Side-chain swaps in an antibody Fv against TsaB

The target was TsaB, the type 1 dimerization subunit of the tRNA (adenosine(37)-N6)-threonylcarbamoyltransferase complex, from the Patescibacteria group.

Target sequence: MNTILFIDTTSNEIIKVGLIINGEEHSVEQNLDKKKAQALLPLIEKILKEKKLKLQDISGIQVNPGPGSFTGIRVGLTIANTLAFLLKVPLNGKPVGEMIDPIY

Starting Fv, numbered sequentially along each chain: VH: EVQLVESGGGLVQPGRSLRLSCTASGFTFSEAVMSWVRQAPGKGLEWVAEILPKDFFYHTEYAESVKGRFTISRDDSKSIVYLQMNSLRTEDTALYYCTRNAVNELEGTPKFAAYMDVWGKGTTVTVSS VL: DIQMTQSPSSVSASVGDRVTITCRASQSVSYLLNWYQQKPGKAPKLLIYAASYLQSGVPSRFSGSGSGTDFTLTISSLQPEDFASYFCQQPRTHPITFGGGTKVEME

This is the structural model for those sequences.
């Protein structure tokens, strides 16, 4: 099974998190309430639980590097880079250890 | 002073269970990645399991040799990491170390590093009939 | 799984000697390679992380180099407290794996 966690925090208004399961996308969105870091990890947990998956089922991560909200992009990239490194999975197709830079 | 203190080791027969504990102090335990590493007598080091902090949903990873038999867990309120060891085998005989895994950006680079920067003294598990 | 092969398995040396230990990975680990020291009856202690970064409090006679699959730990002038076993370790992929160790012992 090939399951990709998708993260997009480039919007000023919403946070989007999704799973691409064998090529099919399943996503949720949440309106911004406060800092995106406070909302992003719970949203990742939510979509994993809805699909009865755990982080161990993730084979890769994709993150939208921009363009978009400066603060939102940095939060999303920080969490995506850290999570990919901790899980030891590719991020935007890059090998473990290489970080994704923002596009402003 | 950062410290990790393991306990719960002992002599058990094959097929039995043990639970190891590791009590942490001197750092923010709830934000740390924690692991177990074992060393059979006269042998090298073998990674056993790891557990991520709450922010990463307490995600766990296991060596293939222990998967399905061992469970790593943590109690952030007590600053304790556990290793529940079921269906023990003679090849599980080892000194079991608790470790803290640092994950940091390297200064002046856009790169991560990970390393086991704190080790306990270990607790001995002997599985013998 | 990434296998880590250390050589030599042991080396006899005298105080003041230059000691070189090698570690080879079965697949690239990029820069992600750590070195640990373990004295008899003691827990391992981190020496070097990310191939060449010296952990705080580790003497400057220790150095690391390499990338990809081939790595080296060097002790420029062996001291009495350096008689120990040394392990490399890759943190790049699960399962995390260690080399088999190199024992540095008094000649």
């Amino acid at each position: 099974m090939n399951t990709i966690l998708f993260i997009d925090t480039t919007s000023n208004e919403i946070i989007k998190v999704g799973l691409i399961i064998n090529g099919e996308e399943h996503s949720v969105e949440q309106n911004l309430d406060k800092k995106k870091a406070q909302a992003l990890l719970p949203l990742i947990e939510k979509i994993l639980k809805e699909k009865k998956l755990k982080l161990q089922d993730i084979s890769g991560i994709q993150v939208n590097p921009g363009p978009g909200s400066f603060t939102g992009i940095r939060v999303g990239l920080t969490i995506a880079n850290t999570l990919a490194f901790l899980l030891k999975v590719p991020l935007n197709g890059k090998p473990v250890g290489e970080m994704i830079d923002p596009i402003y | 002073e950062v410290q990790l203190v393991e306990s719960g080791g002992g002599l058990v027969q094959p097929g039995r269970s043990l639970r190891l504990s590791c009590t942490a102090s001197g750092f923010t335990f709830s934000e740390a990645v924690m692991s177990w590493v074992r060393q059979a007598p006269g042998k090298g080091l073998e990674w056993v399991a790891e557990i991520l902090p709450k922010d990463f949903f307490y995600h766990t990873e296991y060596a293939e040799s222990v998967k399905g038999r061992f469970t790593i867990s943590r109690d952030d309120s007590k600053s304790i990491v556990y290793l529940q060891m079921n269906s023990l085998r003679t090849e599980d005989t080892a000194l079991y170390y608790c470790t803290r895994n640092a994950v940091n950006e390297l200064e002046g680079t856009p790169k991560f590093a990970a390393y086991m920067d704190v080790w306990g003294k270990g607790t001995t598990v002997t599985v013998s009939s | 799984d990434i296998q880590m092969t250390q050589s030599p398995s042991s080396v006899s040396a005298s105080v003041g000697d230059r000691v070189t230990i090698t570690c080879r990975a079965s697949q690239s680990v990029s820069y992600l390679l750590n070195w640990y020291q373990q004295k008899p009856g003691k827990a391992p202690k981190l020496l070097i992380y990310a191939a060449s970064y010296l952990q705080s409090g580790v003497p400057s006679r220790f150095s690391g180099s390499g990338s990809g699959t081939d790595f080296t730990l060097t002790i420029s002038s062996l001291q009495p407290e350096d008689f120990a076993s040394y392990f490399c370790q890759q943190p790049r992929t699960h399962p995390i794996t260690f080399g088999g160790g190199t024992k540095v012992e008094m000649e």

All structures here were modeled, and every effect on binding is an estimate that no experiment has checked.

1. The first round made the swap light L32I in CDR-L1, with the starting Fv as the template (the best design so far). The leucine had rested against F85, on a target helix. Predicted binding was essentially unchanged, and the template was kept. The isoleucine only grazed target F85, V96 and G97. Elsewhere, heavy E105 settled against target M99, and heavy P110 and F112 formed backbone-to-backbone hydrogen bonds with target M99 and G97, respectively. These additions may have offset the looser packing, or neither change may have mattered much.

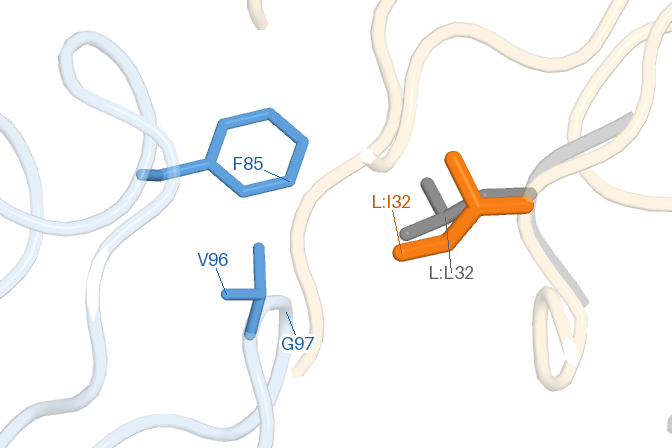
Light L32I beside target F85, V96 and G97, with the old side chain in gray, the new one in orange and target residues in blue. Only one of the repeated predictions is pictured each time, with dashes for its possible hydrogen bonds; the text follows the consensus of the predictions, so the two can differ.

2. Light R92A shortened a CDR-L3 arginine that had lain against V96, in a target loop, and hydrogen-bonded to its backbone. The variant scored far below the template and was dropped. The model could not place it on the target with confidence. An alanine side chain has little reach and no hydrogen-bond donor, so the swap probably gave up the hold on that loop.

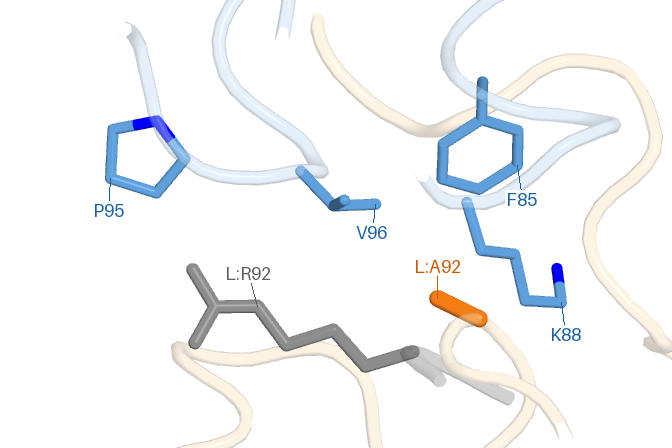
Light R92A laid onto the template's pose, with target F85, K88, P95 and V96.

3. Heavy F112Q put a polar amide in CDR-H3, where the phenylalanine had contacted N81, T82 and F85 on a target helix and M99 in a target loop. The predicted loss was large, and the swap was discarded. No reliable bound structure emerged. Glutamine likely made a poor partner for target F85 and M99, since burying an amide is costly unless it finds hydrogen bonds.

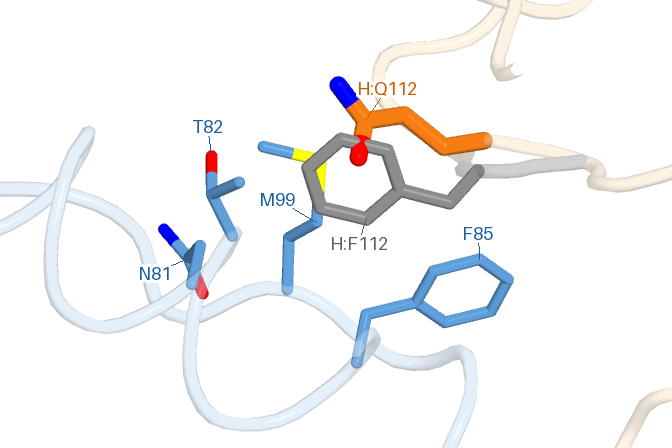
Heavy F112Q superimposed on the template's pose, among target N81, T82, F85 and M99.

4. Heavy L52D replaced a CDR-H2 leucine that had leaned on target L86. By the model, this variant was much less likely to bind, so the leucine stayed. Its position on the target was uncertain. Aspartate is branched like leucine but charged, and the probable cost lay in stripping water from that charge beside a nonpolar side chain.

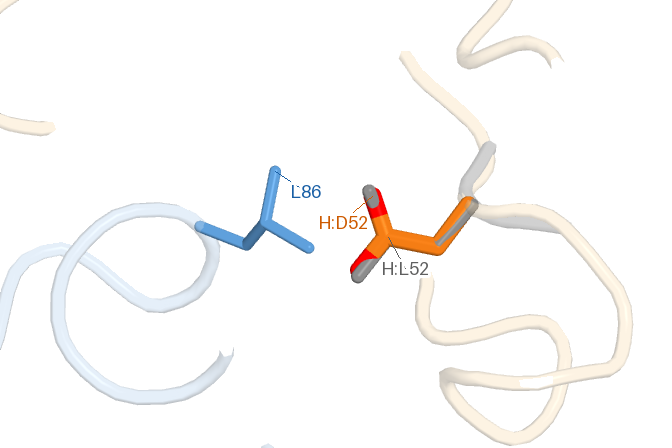
Heavy L52D set into the template's pose, next to target L86.

5. This round combined heavy F57R with light P91W/H94W. Heavy F57, in CDR-H2, had covered target I44, E45 and L55. In CDR-L3, light P91 had hydrogen-bonded through its backbone to target K88, and light H94 had lain against the same lysine. Predicted binding was far weaker, and none of the swaps was kept. The model gave no dependable complex. Two tryptophans may have crowded the lysine, or arginine may have suited the partly hydrophobic patch poorly despite target E45, but the effects could not be separated.

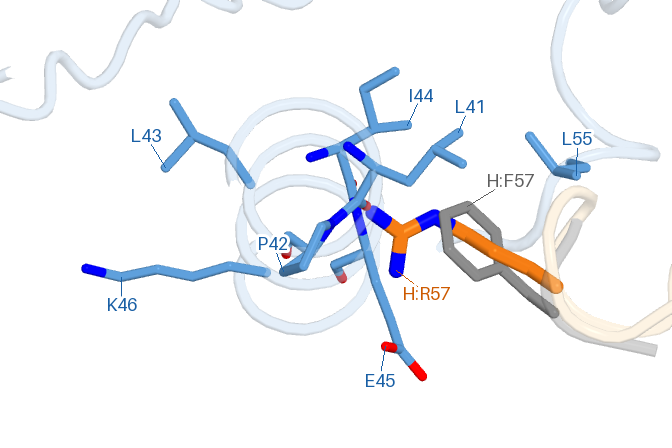
Heavy F57R laid onto the template's pose, with target L41 through K46 and L55.

6. Heavy F56T changed a CDR-H2 ring that had nestled among target L41, T82, L83 and L86. The predicted effect was strongly negative, and the template stood. With no trustworthy pose, the new contacts were unknown. Threonine was probably too short and too polar to span this mostly leucine surface.

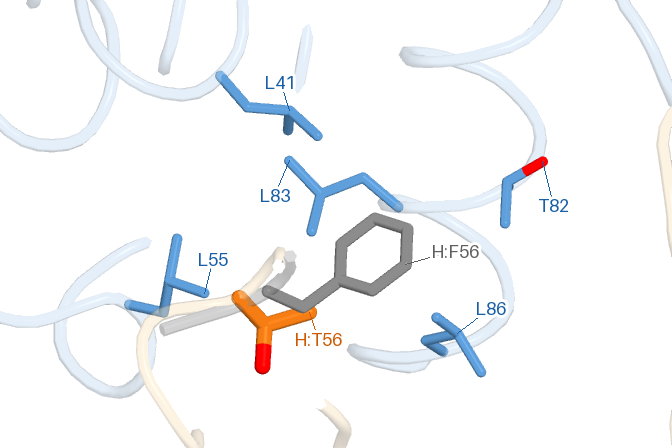
Heavy F56T superimposed on the template's pose, with target L41, L55, T82, L83 and L86.

7. Heavy P110I exchanged a CDR-H3 proline that had only brushed target M99. It scored about level with the template and was not carried forward. The isoleucine's backbone hydrogen-bonded to that of target M99, and heavy E105 came to rest on the same methionine. As in round 1, added contact with this loop brought no clear benefit.

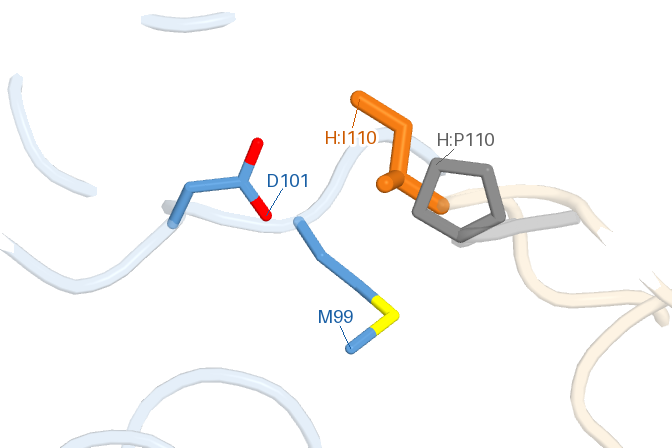
Heavy P110I near target M99 and D101.

8. Light R92Y put an aromatic ring in place of the arginine that had touched target V96 and bonded to its backbone. The result was a large predicted loss, and the arginine was retained. The variant could not be positioned reliably. Taken with round 2, this suggested that the template of the time depended on the arginine's hydrogen bond, which neither a small side chain nor a bulky one replaced.

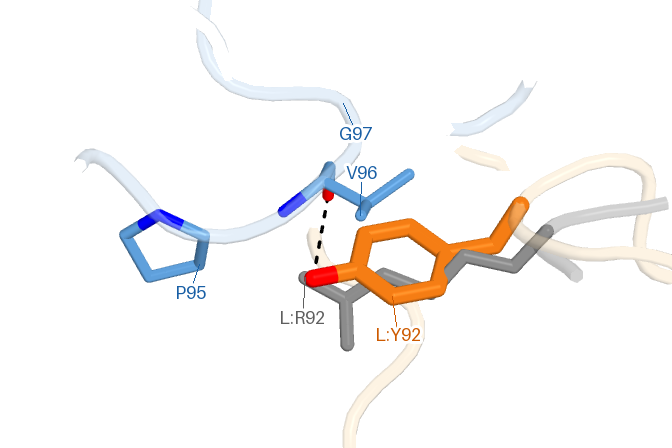
Light R92Y with target P95, V96 and G97.

9. Heavy F57V/F112W/A114L resized three hydrophobic residues together. Heavy F57 had contacted target I44, E45 and L55, heavy F112 had met target N81, T82, F85 and M99, and heavy A114 had sat against target F85. The combination scored far below the template and was set aside. No convincing complex was modeled. Valine may have left its patch underfilled, or the larger CDR-H3 residues may have competed for room around target F85; no single swap could be blamed.

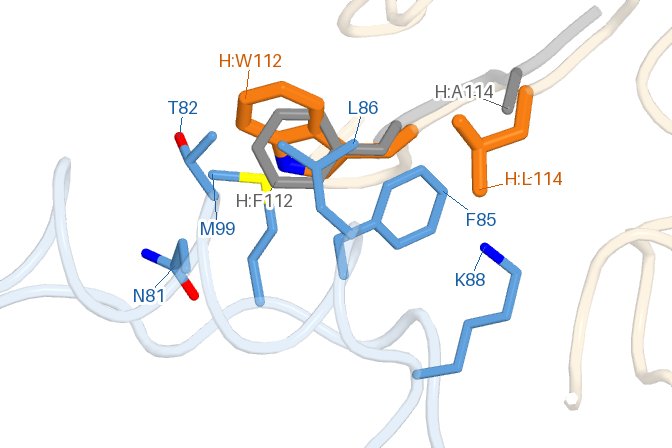
Heavy F112W/A114L with target N81, T82, F85, L86, K88 and M99.

10. Heavy F112M substituted a flexible, nonpolar chain for the ring that had lain against target N81, T82, F85 and M99. Predicted binding was stronger, and this variant became the template. The methionine kept the packing with target F85 and M99 and made a backbone-to-backbone hydrogen bond with target G97. Heavy E105 now touched target M99 and heavy P110 bonded to its backbone, while light R92 lost its hydrogen bond to target V96. An unbranched side chain may have fitted more easily between the target's helix and loop. The added contacts were not a full explanation, because they had also appeared in round 1 without a gain.

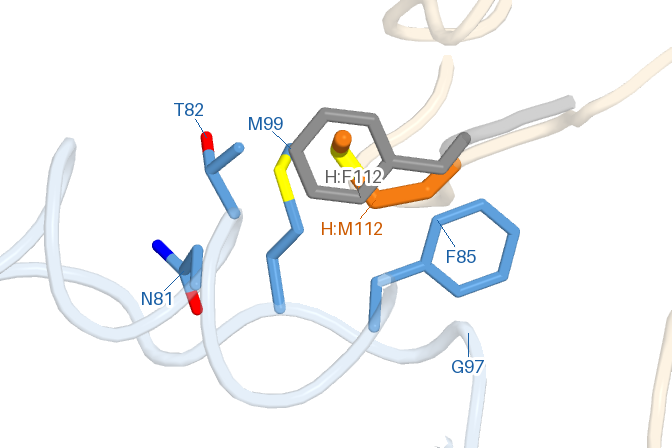
Heavy F112M among target N81, T82, F85, G97 and M99.

11. Heavy M112V replaced that methionine, which had contacted target F85 and M99 and bonded through its backbone to target G97. The model rated the variant much less likely to bind, so methionine remained. It yielded no credible pose. Valine is short and branches next to the backbone, so it probably could not reach the same surface. Nonpolar character alone did not seem to suffice here.

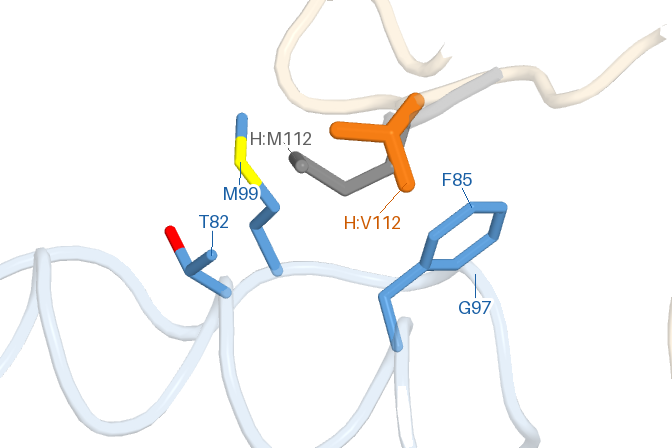
Heavy M112V with target T82, F85, G97 and M99.

12. Light R92Y was made again, now on the template carrying heavy M112, where the arginine only skimmed target K88 and V96. The predicted effect was positive, and the swap joined the template. The tyrosine packed against target V96, and target L41 gained contact with heavy F56 while losing it with heavy D55. The contrast with round 8 probably came from the background: the arginine's hydrogen bond was already gone, so the ring could add packing at little cost. One heavy-chain change had reversed the outcome of a light-chain swap.

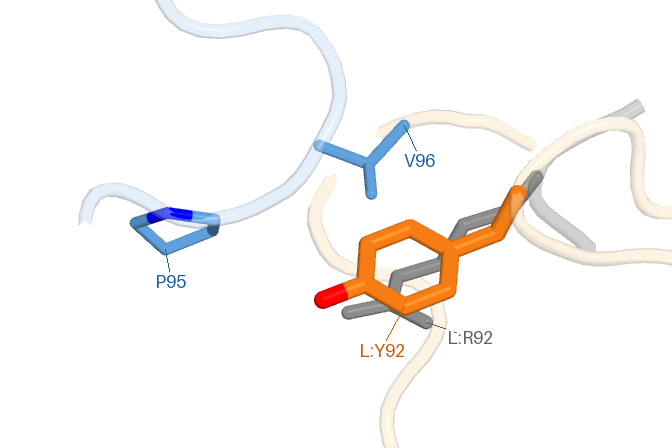
Light R92Y beside target P95 and V96.

13. Heavy P110S introduced a small hydroxyl side chain where the proline had shared a backbone hydrogen bond with target M99. Predicted binding hardly moved, and the template kept its proline. Serine preserved that bond and added one to target D101. The new bond may have been worth little more than the bonds to water it displaced, or greater loop flexibility may have canceled it.

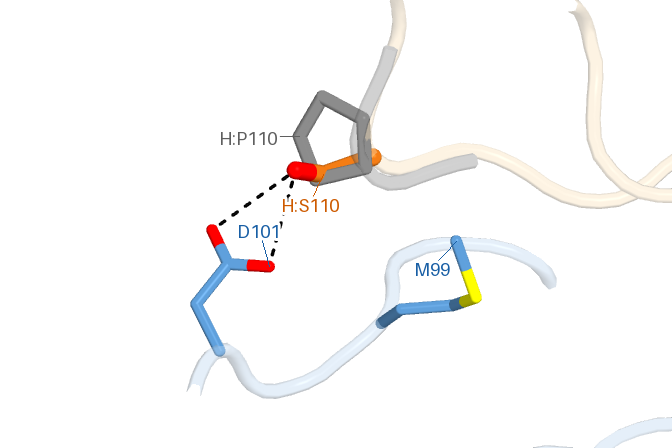
Heavy P110S with target M99 and D101.

14. Heavy E105V/P110S was paired with light T93A. In CDR-H3, heavy E105 had lain against target M99 and heavy P110 had bonded to its backbone, while light T93 in CDR-L3 had scarcely reached target K88. The set gave a predicted gain, and all three swaps entered the template. The valine packed against target M99, the serine repeated its bonds from round 13, and the alanine stayed at the fringe of target K88. Serine alone had been neutral, so the gain presumably needed at least one of the others. Replacing a charge with a nonpolar group beside methionine was a plausible cause, but no variant isolated it.

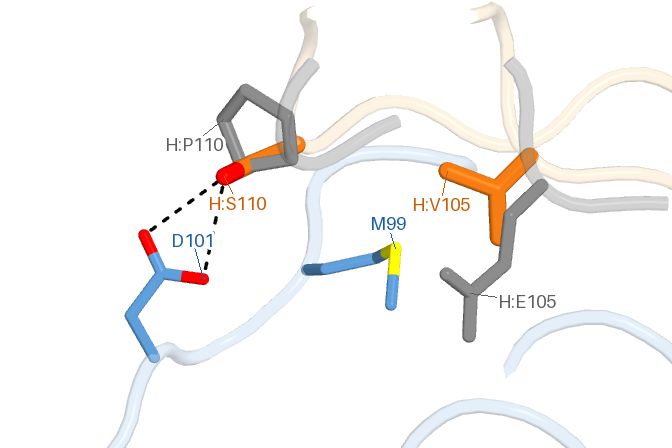
Heavy E105V/P110S beside target M99 and D101.

15. Heavy N101V altered a CDR-H3 asparagine that had made no consistent contact with the target. The variant scored on a par with the template and was not adopted. Valine found no lasting contact either, which likely explained the indifference to polarity at this position.

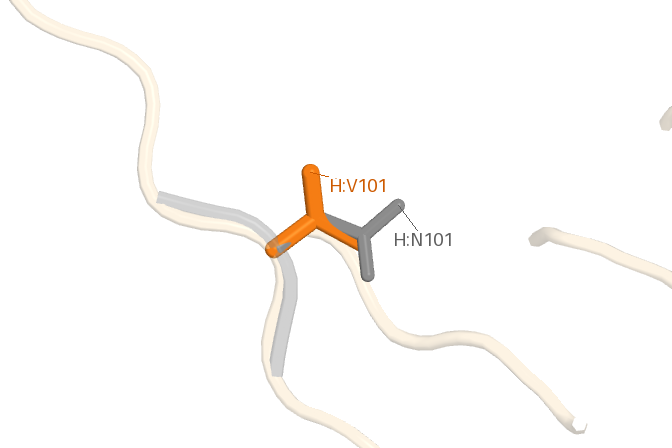
Heavy N101V, with no target residue near enough to draw.

16. Light H94F exchanged the CDR-L3 histidine lying against target K88 for a nonpolar ring. There was no clear predicted gain or loss, and histidine stayed. Phenylalanine maintained that contact and also reached target L87. Either ring seemed able to cover the lysine, and the extra contact apparently added little.

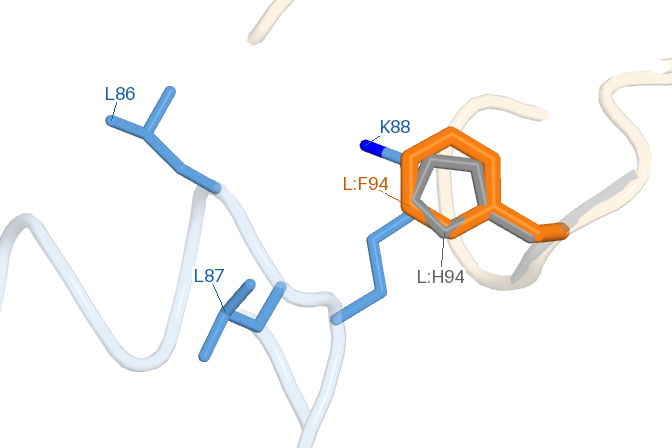
Light H94F with target L86, L87 and K88.

17. Heavy D55E lengthened a CDR-H2 aspartate that, in this template, again touched target L41. The predicted effect was neutral, leaving the template as it was. Glutamate rested on the same leucine, so the extra methylene probably changed little at this contact.

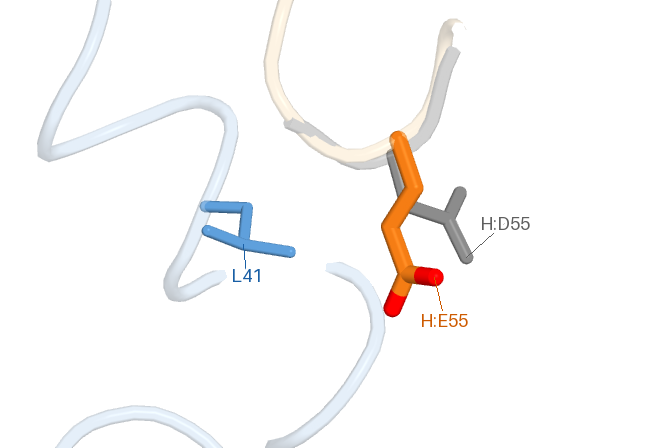
Heavy D55E next to target L41.

The best design overall was the template from round 14, carrying heavy E105V/P110S/F112M and light R92Y/T93A. Its predicted binding was far stronger than that of the starting Fv, and its interface was modeled with confidence.

Final Fv: VH: EVQLVESGGGLVQPGRSLRLSCTASGFTFSEAVMSWVRQAPGKGLEWVAEILPKDFFYHTEYAESVKGRFTISRDDSKSIVYLQMNSLRTEDTALYYCTRNAVNVLEGTSKMAAYMDVWGKGTTVTVSS VL: DIQMTQSPSSVSASVGDRVTITCRASQSVSYLLNWYQQKPGKAPKLLIYAASYLQSGVPSRFSGSGSGTDFTLTISSLQPEDFASYFCQQPYAHPITFGGGTKVEME

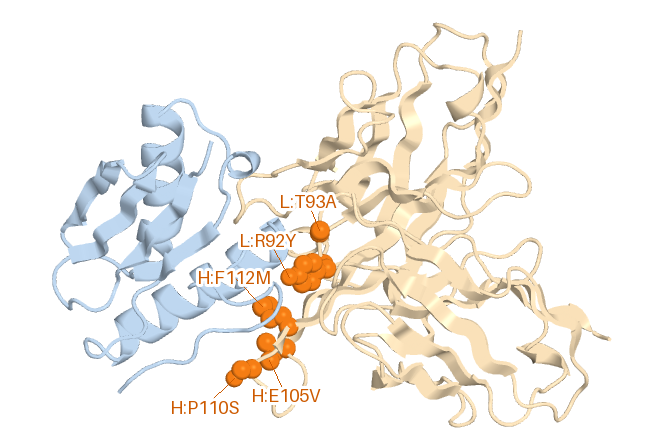
The whole final complex, with the target in pale blue, the binder in pale orange and the side chains that differ from the start as orange spheres.

On the target's helices, the predictions favored hydrophobic cover from CDR-H2: leucine at heavy 52 against target L86, and phenylalanine at heavy 56 among target L41, T82, L83 and L86. A charge at the first position or a small polar residue at the second brought a large predicted loss. Heavy F57 extended the cover to target L55, though it was only ever changed alongside other residues. Heavy H59 and V103 also touched the helices but were never varied.

Between target F85 and M99, the predictions favored a long, flexible, nonpolar side chain at heavy 112. Methionine, which in the final model also reached target N81 and T82, scored above phenylalanine, whereas glutamine and valine were the clear ones to avoid. Along the target loop from V96 to D101, the preferred arrangement combined backbone hydrogen bonds from heavy 110 and 112 with tyrosine at light 92. That tyrosine helped with heavy M112 present and was strongly disfavored with heavy F112. Heavy V105, heavy S110 and light A93 were supported only as a set.

Around target K88, the favored design retained the backbone bond from light P91 and the packing of light H94 and I96, with phenylalanine tolerated at light 94. Both combinations that added bulk near target K88 or F85 while replacing heavy F57 were strongly disfavored. Overall, the predictions favored preserving the hydrophobic contacts and matching side-chain shape to them, while an extra hydrogen bond or contact often made no difference by itself.